The target is a DUF982 domain-containing protein from Bosea.

Target sequence: MNTEHFERPVVILVGLGHPAAISSVMEAYMFLVDWPPSKRDPAHHFAIKACLAAMRGDVEAETVRGIFVTLAEKYDILAPDAVAFTAPYKEGPQGRA

Starting nanobody, numbered sequentially rather than by an antibody scheme: QVQLQESGGGLVQAGGSLRLSCAASGSISRILATGWYRQAPGKQRELVAVIDDEDTSYADSVKGRFTISRDNAKNTVYLQMDSLRPEDTAVYYCNALVKGSSSAMYWGQGTQVTVSS

The predicted pose of the binder on its target:
Amino acid sequence: MNTEHFERPVVILVGLGHPAAISSVMEAYMFLVDWPPSKRDPAHHFAIKACLAAMRGDVEAETVRGIFVTLAEKYDILAPDAVAFTAPYKEGPQGRA
Amino acid sequence: QVQLQESGGGLVQAGGSLRLSCAASGSISRILATGWYRQAPGKQRELVAVIDDEDTSYADSVKGRFTISRDNAKNTVYLQMDSLRPEDTAVYYCNALVKGSSSAMYWGQGTQVTVSS
């Protein structure tokens, strides 16, 4: 049962620019609750609601993944292509789906 | 199925006000949250406000000037825009997080807001 796992991880930059893979709704949620309260905005609000909804089974994990990628792009924390190429897992809906 | 319809845009002078409406129909009990986005020519789409059953939130660019609210009797979410500036000129869209679907059910043509100086 793959209800909370992303078909492909989202690689973000954390701390001093270290890559971290977010592979599930729970991991995305934990990242979002750790985000500084003073920097929270409507994108964060929407992403939290999507995560909570997915944990209840109300939305698909891939819906959360899409919202999270958009948030990561807005926050300028989405890993560049070169770092993404060092990620070991490329299977899933990328371009093939 | 949920359907969303934006309305209330127009031409207004700087310092003026407009109220946008996002009317929902269909399976409205499935709506978990509603957001207002805007996109000006040549710019990225910006999420300016979100409302759900518990909270509201605003982008820093509009905080203190825009107010999102909901009228459950009319199944309508409003964006009250006060102290409008020329940089608020954009097409405004609403969307919603809905049970059993992707993050947005409706991305119509939007409603144009034009703020003249």

All structures and binding outcomes here are computational predictions, not measurements.

## Trial 1: Asp52 and Ala96

The binder's Asp52 went to Tyr and Ala96 to Gly. Asp52, in CDR2, had hydrogen-bonded to target His45 and salt-bridged to Lys49, while Ala96, in CDR3, only grazed target Phe46. The variant ranked far lower than the starting design, which remained the baseline. Tyr52 lay against target Lys49 and hydrogen-bonded to Arg56, probably a poor exchange for the aspartate's polar bonds, though Gly96 may also have hurt.

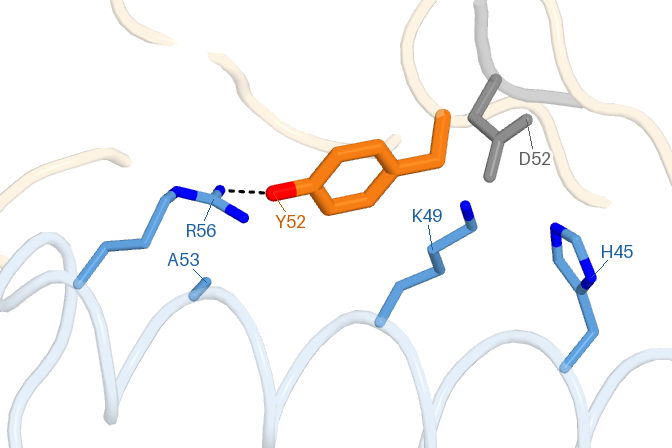
Asp52 to Tyr, with the old side chain gray, the new one orange, and target His45, Lys49, Ala53 and Arg56 blue. Dashes in these pictures mark polar contacts in a single prediction; the text goes by what most predictions agree on, which may be fewer bonds.

## Trial 2: Ser101 and Ser102

In CDR3, Ser101 went to Arg and Ser102 to Thr. The backbone of Ser101 had hydrogen-bonded to target Thr63, which Ser102 brushed. This design was predicted to bind better and became the baseline. Both new residues only skimmed target Glu60, so the contacts explain little, although arginine may suit that acidic neighbor.

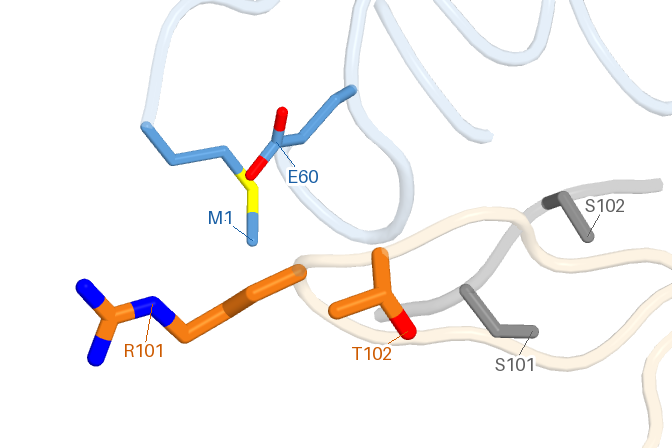
Ser101 to Arg and Ser102 to Thr near target Glu60, with the old binder superimposed on the new pose.

## Trial 3: Thr34 and Lys99

Next came Thr34 to Pro in CDR1 and Lys99 to Asp in CDR3. The threonine had grazed target Phe46, and the lysine had rested against target Asp58. The pair ranked far lower and was dropped. The binder could not be placed reliably; charge repulsion from target Asp58 is one plausible cause, backbone distortion by proline another.

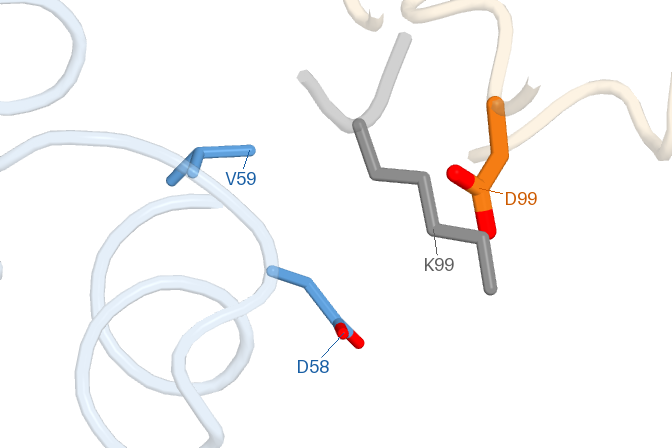
Lys99 to Asp, overlaid on the earlier pose beside target Asp58 and Val59.

## Trial 4: Val50 and Asp52

CDR2 received Val50 to His and Asp52 to Gln. The valine had packed against target Pro42, His45 and Phe46, beside the aspartate's bonds to His45 and Lys49. Expected to be a much weaker binder, the variant was discarded. His50 hydrogen-bonded to target His45, but Gln52 merely leaned on Lys49. Binder Asp55 took over the salt bridge, apparently without compensating for the altered packing and bonding.

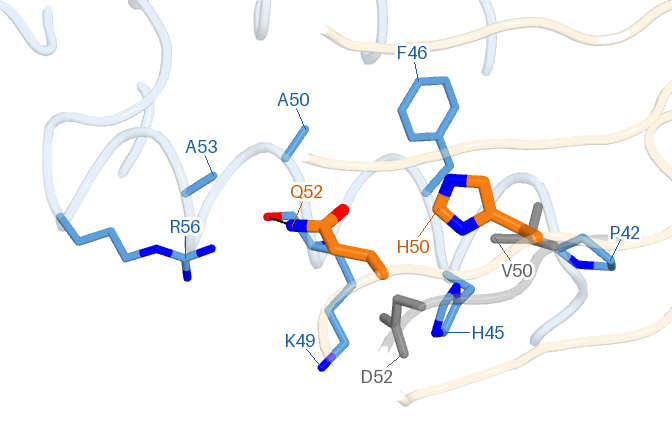
Val50 to His and Asp52 to Gln among target Pro42, His45, Phe46 and Lys49.

## Trial 5: Leu97 and Lys99

Leu97 to Phe was paired with Lys99 to Asn, both in CDR3. The leucine had sat against target Lys49 and Ala50, the lysine against Asp58. Predicted binding was far worse, and the baseline stood. No dependable pose emerged, so extra bulk against the target helix and the missing positive charge are only suspects.

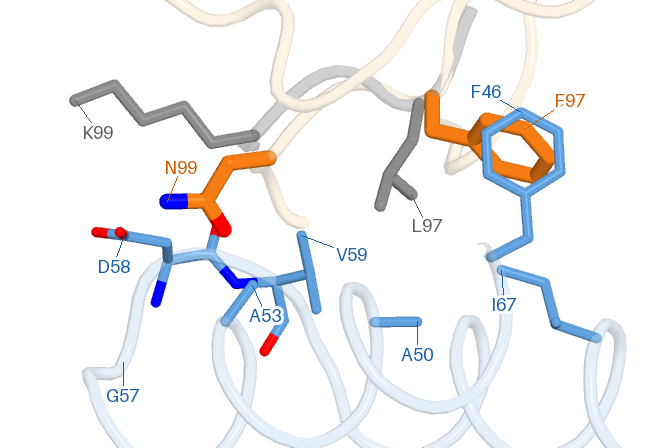
Leu97 to Phe and Lys99 to Asn, overlaid on the earlier pose near target Phe46, Ala50 and Asp58.

## Trial 6: Ala59 and Thr102

The binder's Ala59 went to Met in CDR2 and Thr102 to Asp in CDR3. The alanine had lightly touched target Pro42, the threonine Glu60 and Thr63. The ranking hardly moved, and neither was kept. Met59 stayed peripheral and Asp102 found no lasting partner, while binder Ser103 gained hydrogen bonds to target Glu60 and Thr63 without evident net benefit.

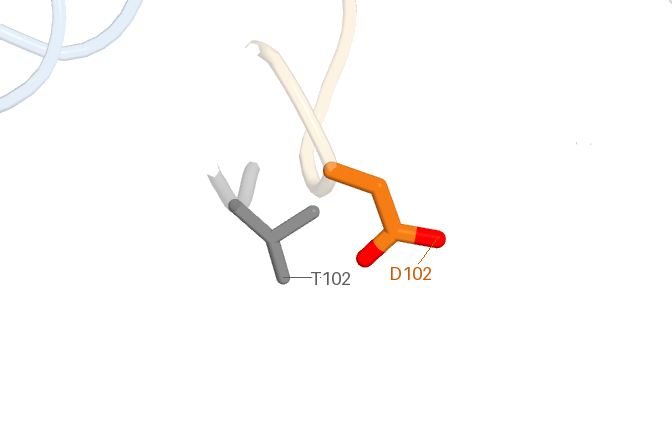
Thr102 to Asp, with no target residue close enough to draw.

## Trial 7: Ser57 and Lys99

The substitutions were Ser57 to Asp and Lys99 to Arg. Ser57, in CDR2, had packed against target Pro42 and hydrogen-bonded to His45; Lys99 had met target Asp58. The variant ranked about level with the baseline, which was retained. Asp57 kept the packing but lost the hydrogen bond, and Arg99 salt-bridged to target Asp58. The effects may have cancelled, or both been small.

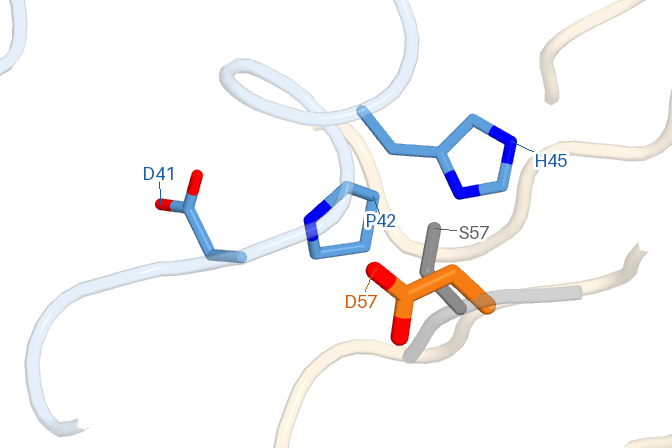
Ser57 to Asp beside target Asp41, Pro42 and His45.

## Trial 8: Ser103 and Met105

Further along CDR3, Ser103 went to Pro and Met105 to Leu. The serine had brushed target Thr63, and the methionine had lain against Phe46 and Ile67. The design ranked higher, and both substitutions were carried forward. Pro103 made no stable contact, Leu105 stayed on target Phe46, and binder Thr102 gained a hydrogen bond to target Glu60. Proline may have steadied the loop, though its contribution cannot be separated from leucine's.

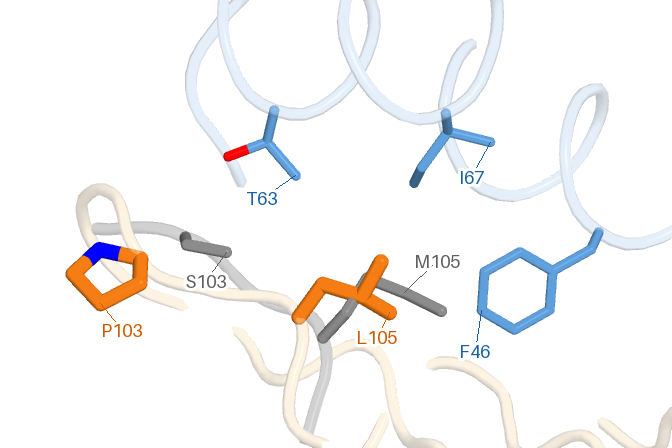
Ser103 to Pro and Met105 to Leu, with target Phe46, Thr63 and Ile67.

## Trial 9: Tyr58 and Asn95

The binder took Tyr58 to Trp in CDR2 and Asn95 to Ile in CDR3, replacing residues that grazed target Pro42 and Phe46, respectively. Predicted binding was essentially unchanged, so the baseline stayed. Both replacements still made only glancing contact, probably burying too little surface to matter.

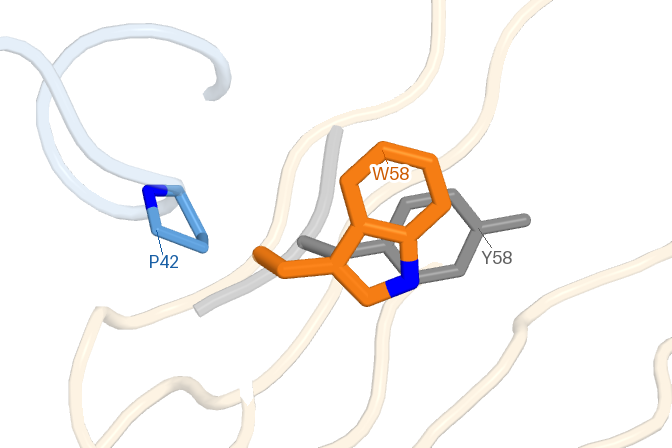
Tyr58 to Trp near target Pro42.

## Trial 10: Gly35 and Leu97

Gly35 to Met in CDR1 accompanied Leu97 to Phe. The glycine had scarcely reached target Phe46, while the leucine nestled among Phe46, Ala50 and Val59. The variant was predicted to bind far worse and was set aside. Both new side chains packed against target Phe46, and Phe97 also reached Ile67, but binder Ala33 and Val50 came away from Phe46 and Ser57 lost its hydrogen bond. The added bulk seems to have displaced its neighbors.

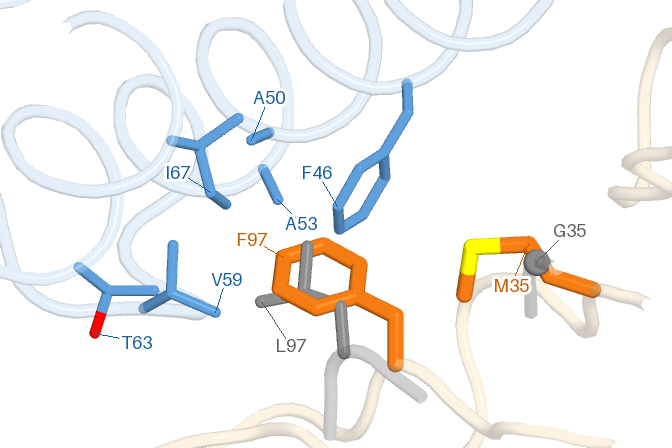
Gly35 to Met and Leu97 to Phe, with target Phe46, Ala50, Val59 and Ile67.

## Trial 11: Ser57 and Leu97

Here the binder's Ser57 went to Leu and Leu97 to Ile. The serine had engaged target Pro42 and His45, the leucine Phe46, Ala50 and Val59. This design ranked far lower and was not kept. Leu57 packed without hydrogen-bonding, and Ile97 traded target Val59 for Lys49 and Ile67. The binder's framework gained contacts while its Arg101 and Thr102 lost their polar links to target Glu60, suggesting an unfavorable shift across the interface.

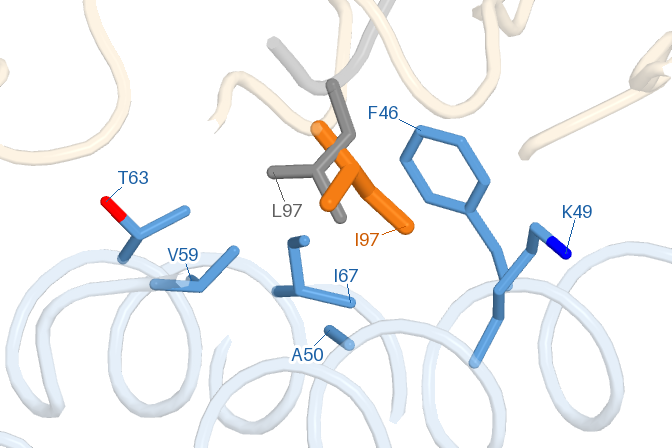
Leu97 to Ile among target Phe46, Lys49, Ala50, Val59 and Ile67.

## Trial 12: Asp52 and Lys99

Asp52 to Glu and Lys99 to Tyr replaced the binder's salt-bridge partners for target Lys49 and Asp58, respectively. The result was expected to be a much weaker binder, leaving the baseline in place. Its position on the target was uncertain. Glutamate may have been too long, and tyrosine lacked the positive charge.

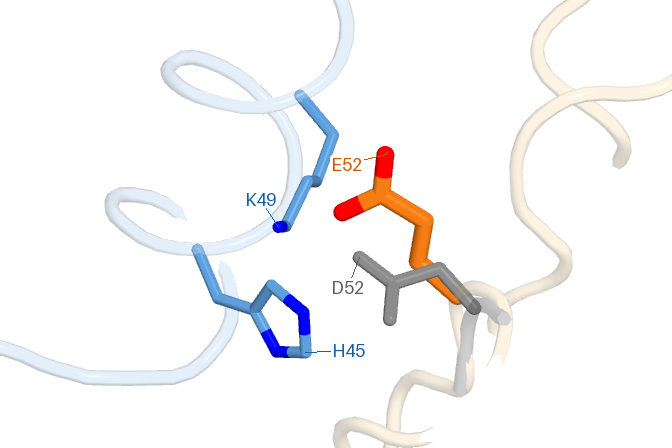
Asp52 to Glu, overlaid on the earlier pose beside target His45 and Lys49.

## Trial 13: Asp52 and Tyr58

Asp52 to Glu came again, now with Tyr58 to Asp. The aspartate had bridged target His45 and Lys49, whereas the tyrosine only skirted Pro42. Ranking far lower, the pair was dropped. Again there was no trustworthy pose. The shared glutamate hints that length matters at binder position 52, though it was never tested alone.

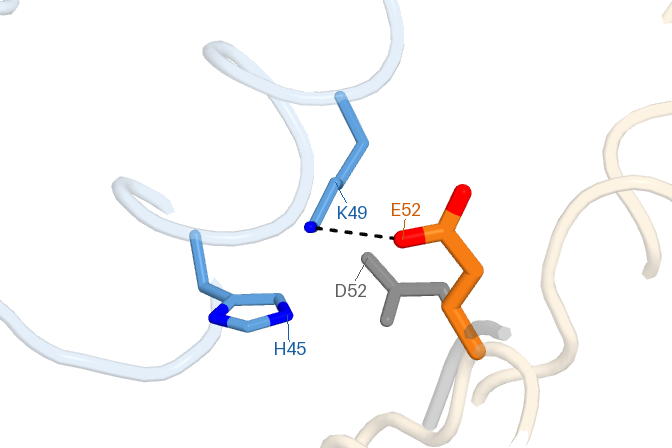
Asp52 to Glu with target His45 and Lys49.

## Trial 14: Ala33 and Asp55

Ala33 went to Ile in CDR1 and Asp55 to Glu in CDR2. The alanine had packed against target Phe46, and the aspartate had just reached His45. Predicted to bind better, this became the baseline. Ile33 spread across target Phe46, Lys49 and Ala50, while Glu55 lay against His45 and salt-bridged to Lys49. Binder Leu97 also gained target Ile67. Either longer side chain, or both, may have helped by filling available space.

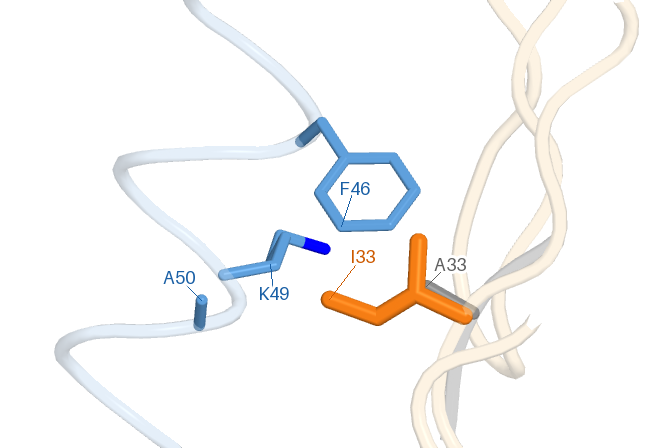
Ala33 to Ile against target Phe46, Lys49 and Ala50.

## Trial 15: Lys99 and Thr102

CDR3 received Lys99 to Arg and Thr102 to Ser. The lysine had salt-bridged to target Asp58, and the threonine had hydrogen-bonded to Glu60 and Thr63. The variant was expected to bind about equally well and was not adopted. All those interactions survived, presumably because the positive charge and hydroxyl did.

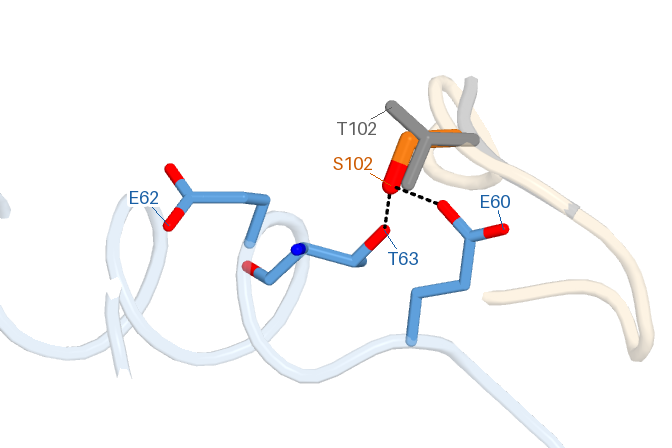
Thr102 to Ser near target Glu60, Glu62 and Thr63.

## Trial 16: Gly35 and Leu97

The binder's Gly35 went to Val and Leu97 to Asn. The glycine had grazed target Phe46, and the leucine had packed among Phe46, Ala50, Val59 and Ile67. The design ranked far lower, and the baseline held. The binder adopted a different pose, with Val35 brushing target Thr63 and Asn97 hydrogen-bonding to Thr63 and the Glu60 backbone. An amide probably suited the hydrophobic patch poorly, and valine may have added crowding.

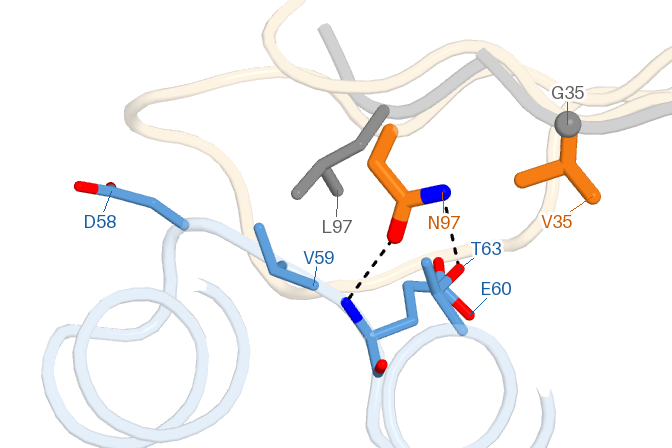
Gly35 to Val and Leu97 to Asn near target Val59, Glu60 and Thr63, with the old binder superimposed on the new pose.

## What this target wants

The best design came from trial 14 and ranked far higher than the start. It carried Ala33 to Ile, Asp55 to Glu, Ser101 to Arg, Ser102 to Thr, Ser103 to Pro and Met105 to Leu.

Final sequence: QVQLQESGGGLVQAGGSLRLSCAASGSISRILITGWYRQAPGKQRELVAVIDDEETSYADSVKGRFTISRDNAKNTVYLQMDSLRPEDTAVYYCNALVKGRTPALYWGQGTQVTVSS

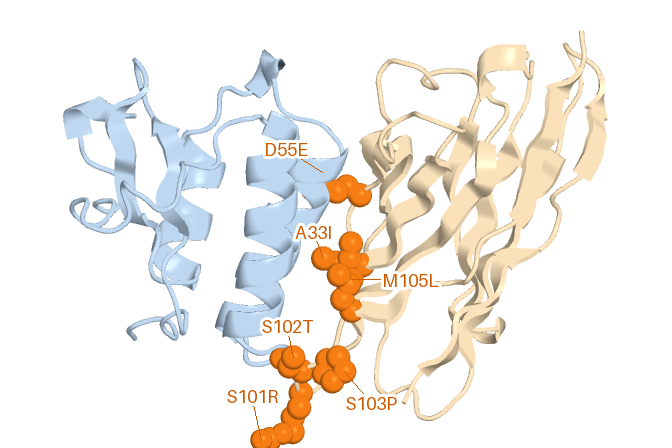
The final complex, with the target pale blue, the binder pale orange and the substituted side chains as orange spheres.

The predictions favor aliphatic side chains around target Phe46, supplied by binder Ile33, Val50, Leu97 and Leu105. Beside them, target Lys49 suits an acidic cluster of binder Asp52, Glu54 and Glu55, with Asp52 and Ser57 hydrogen-bonding to target His45. At the target's acidic loop, they favor a positive residue at binder position 99 and the Gly100 backbone against Asp58, with binder Arg101 and a small hydroxyl side chain at 102 against Glu60.

Because substitutions came in pairs, individual preferences remain inferences. Still, the predictions argue against replacing the binder's Asp52 or Leu97, even conservatively, enlarging its Gly35, or removing the positive charge at position 99.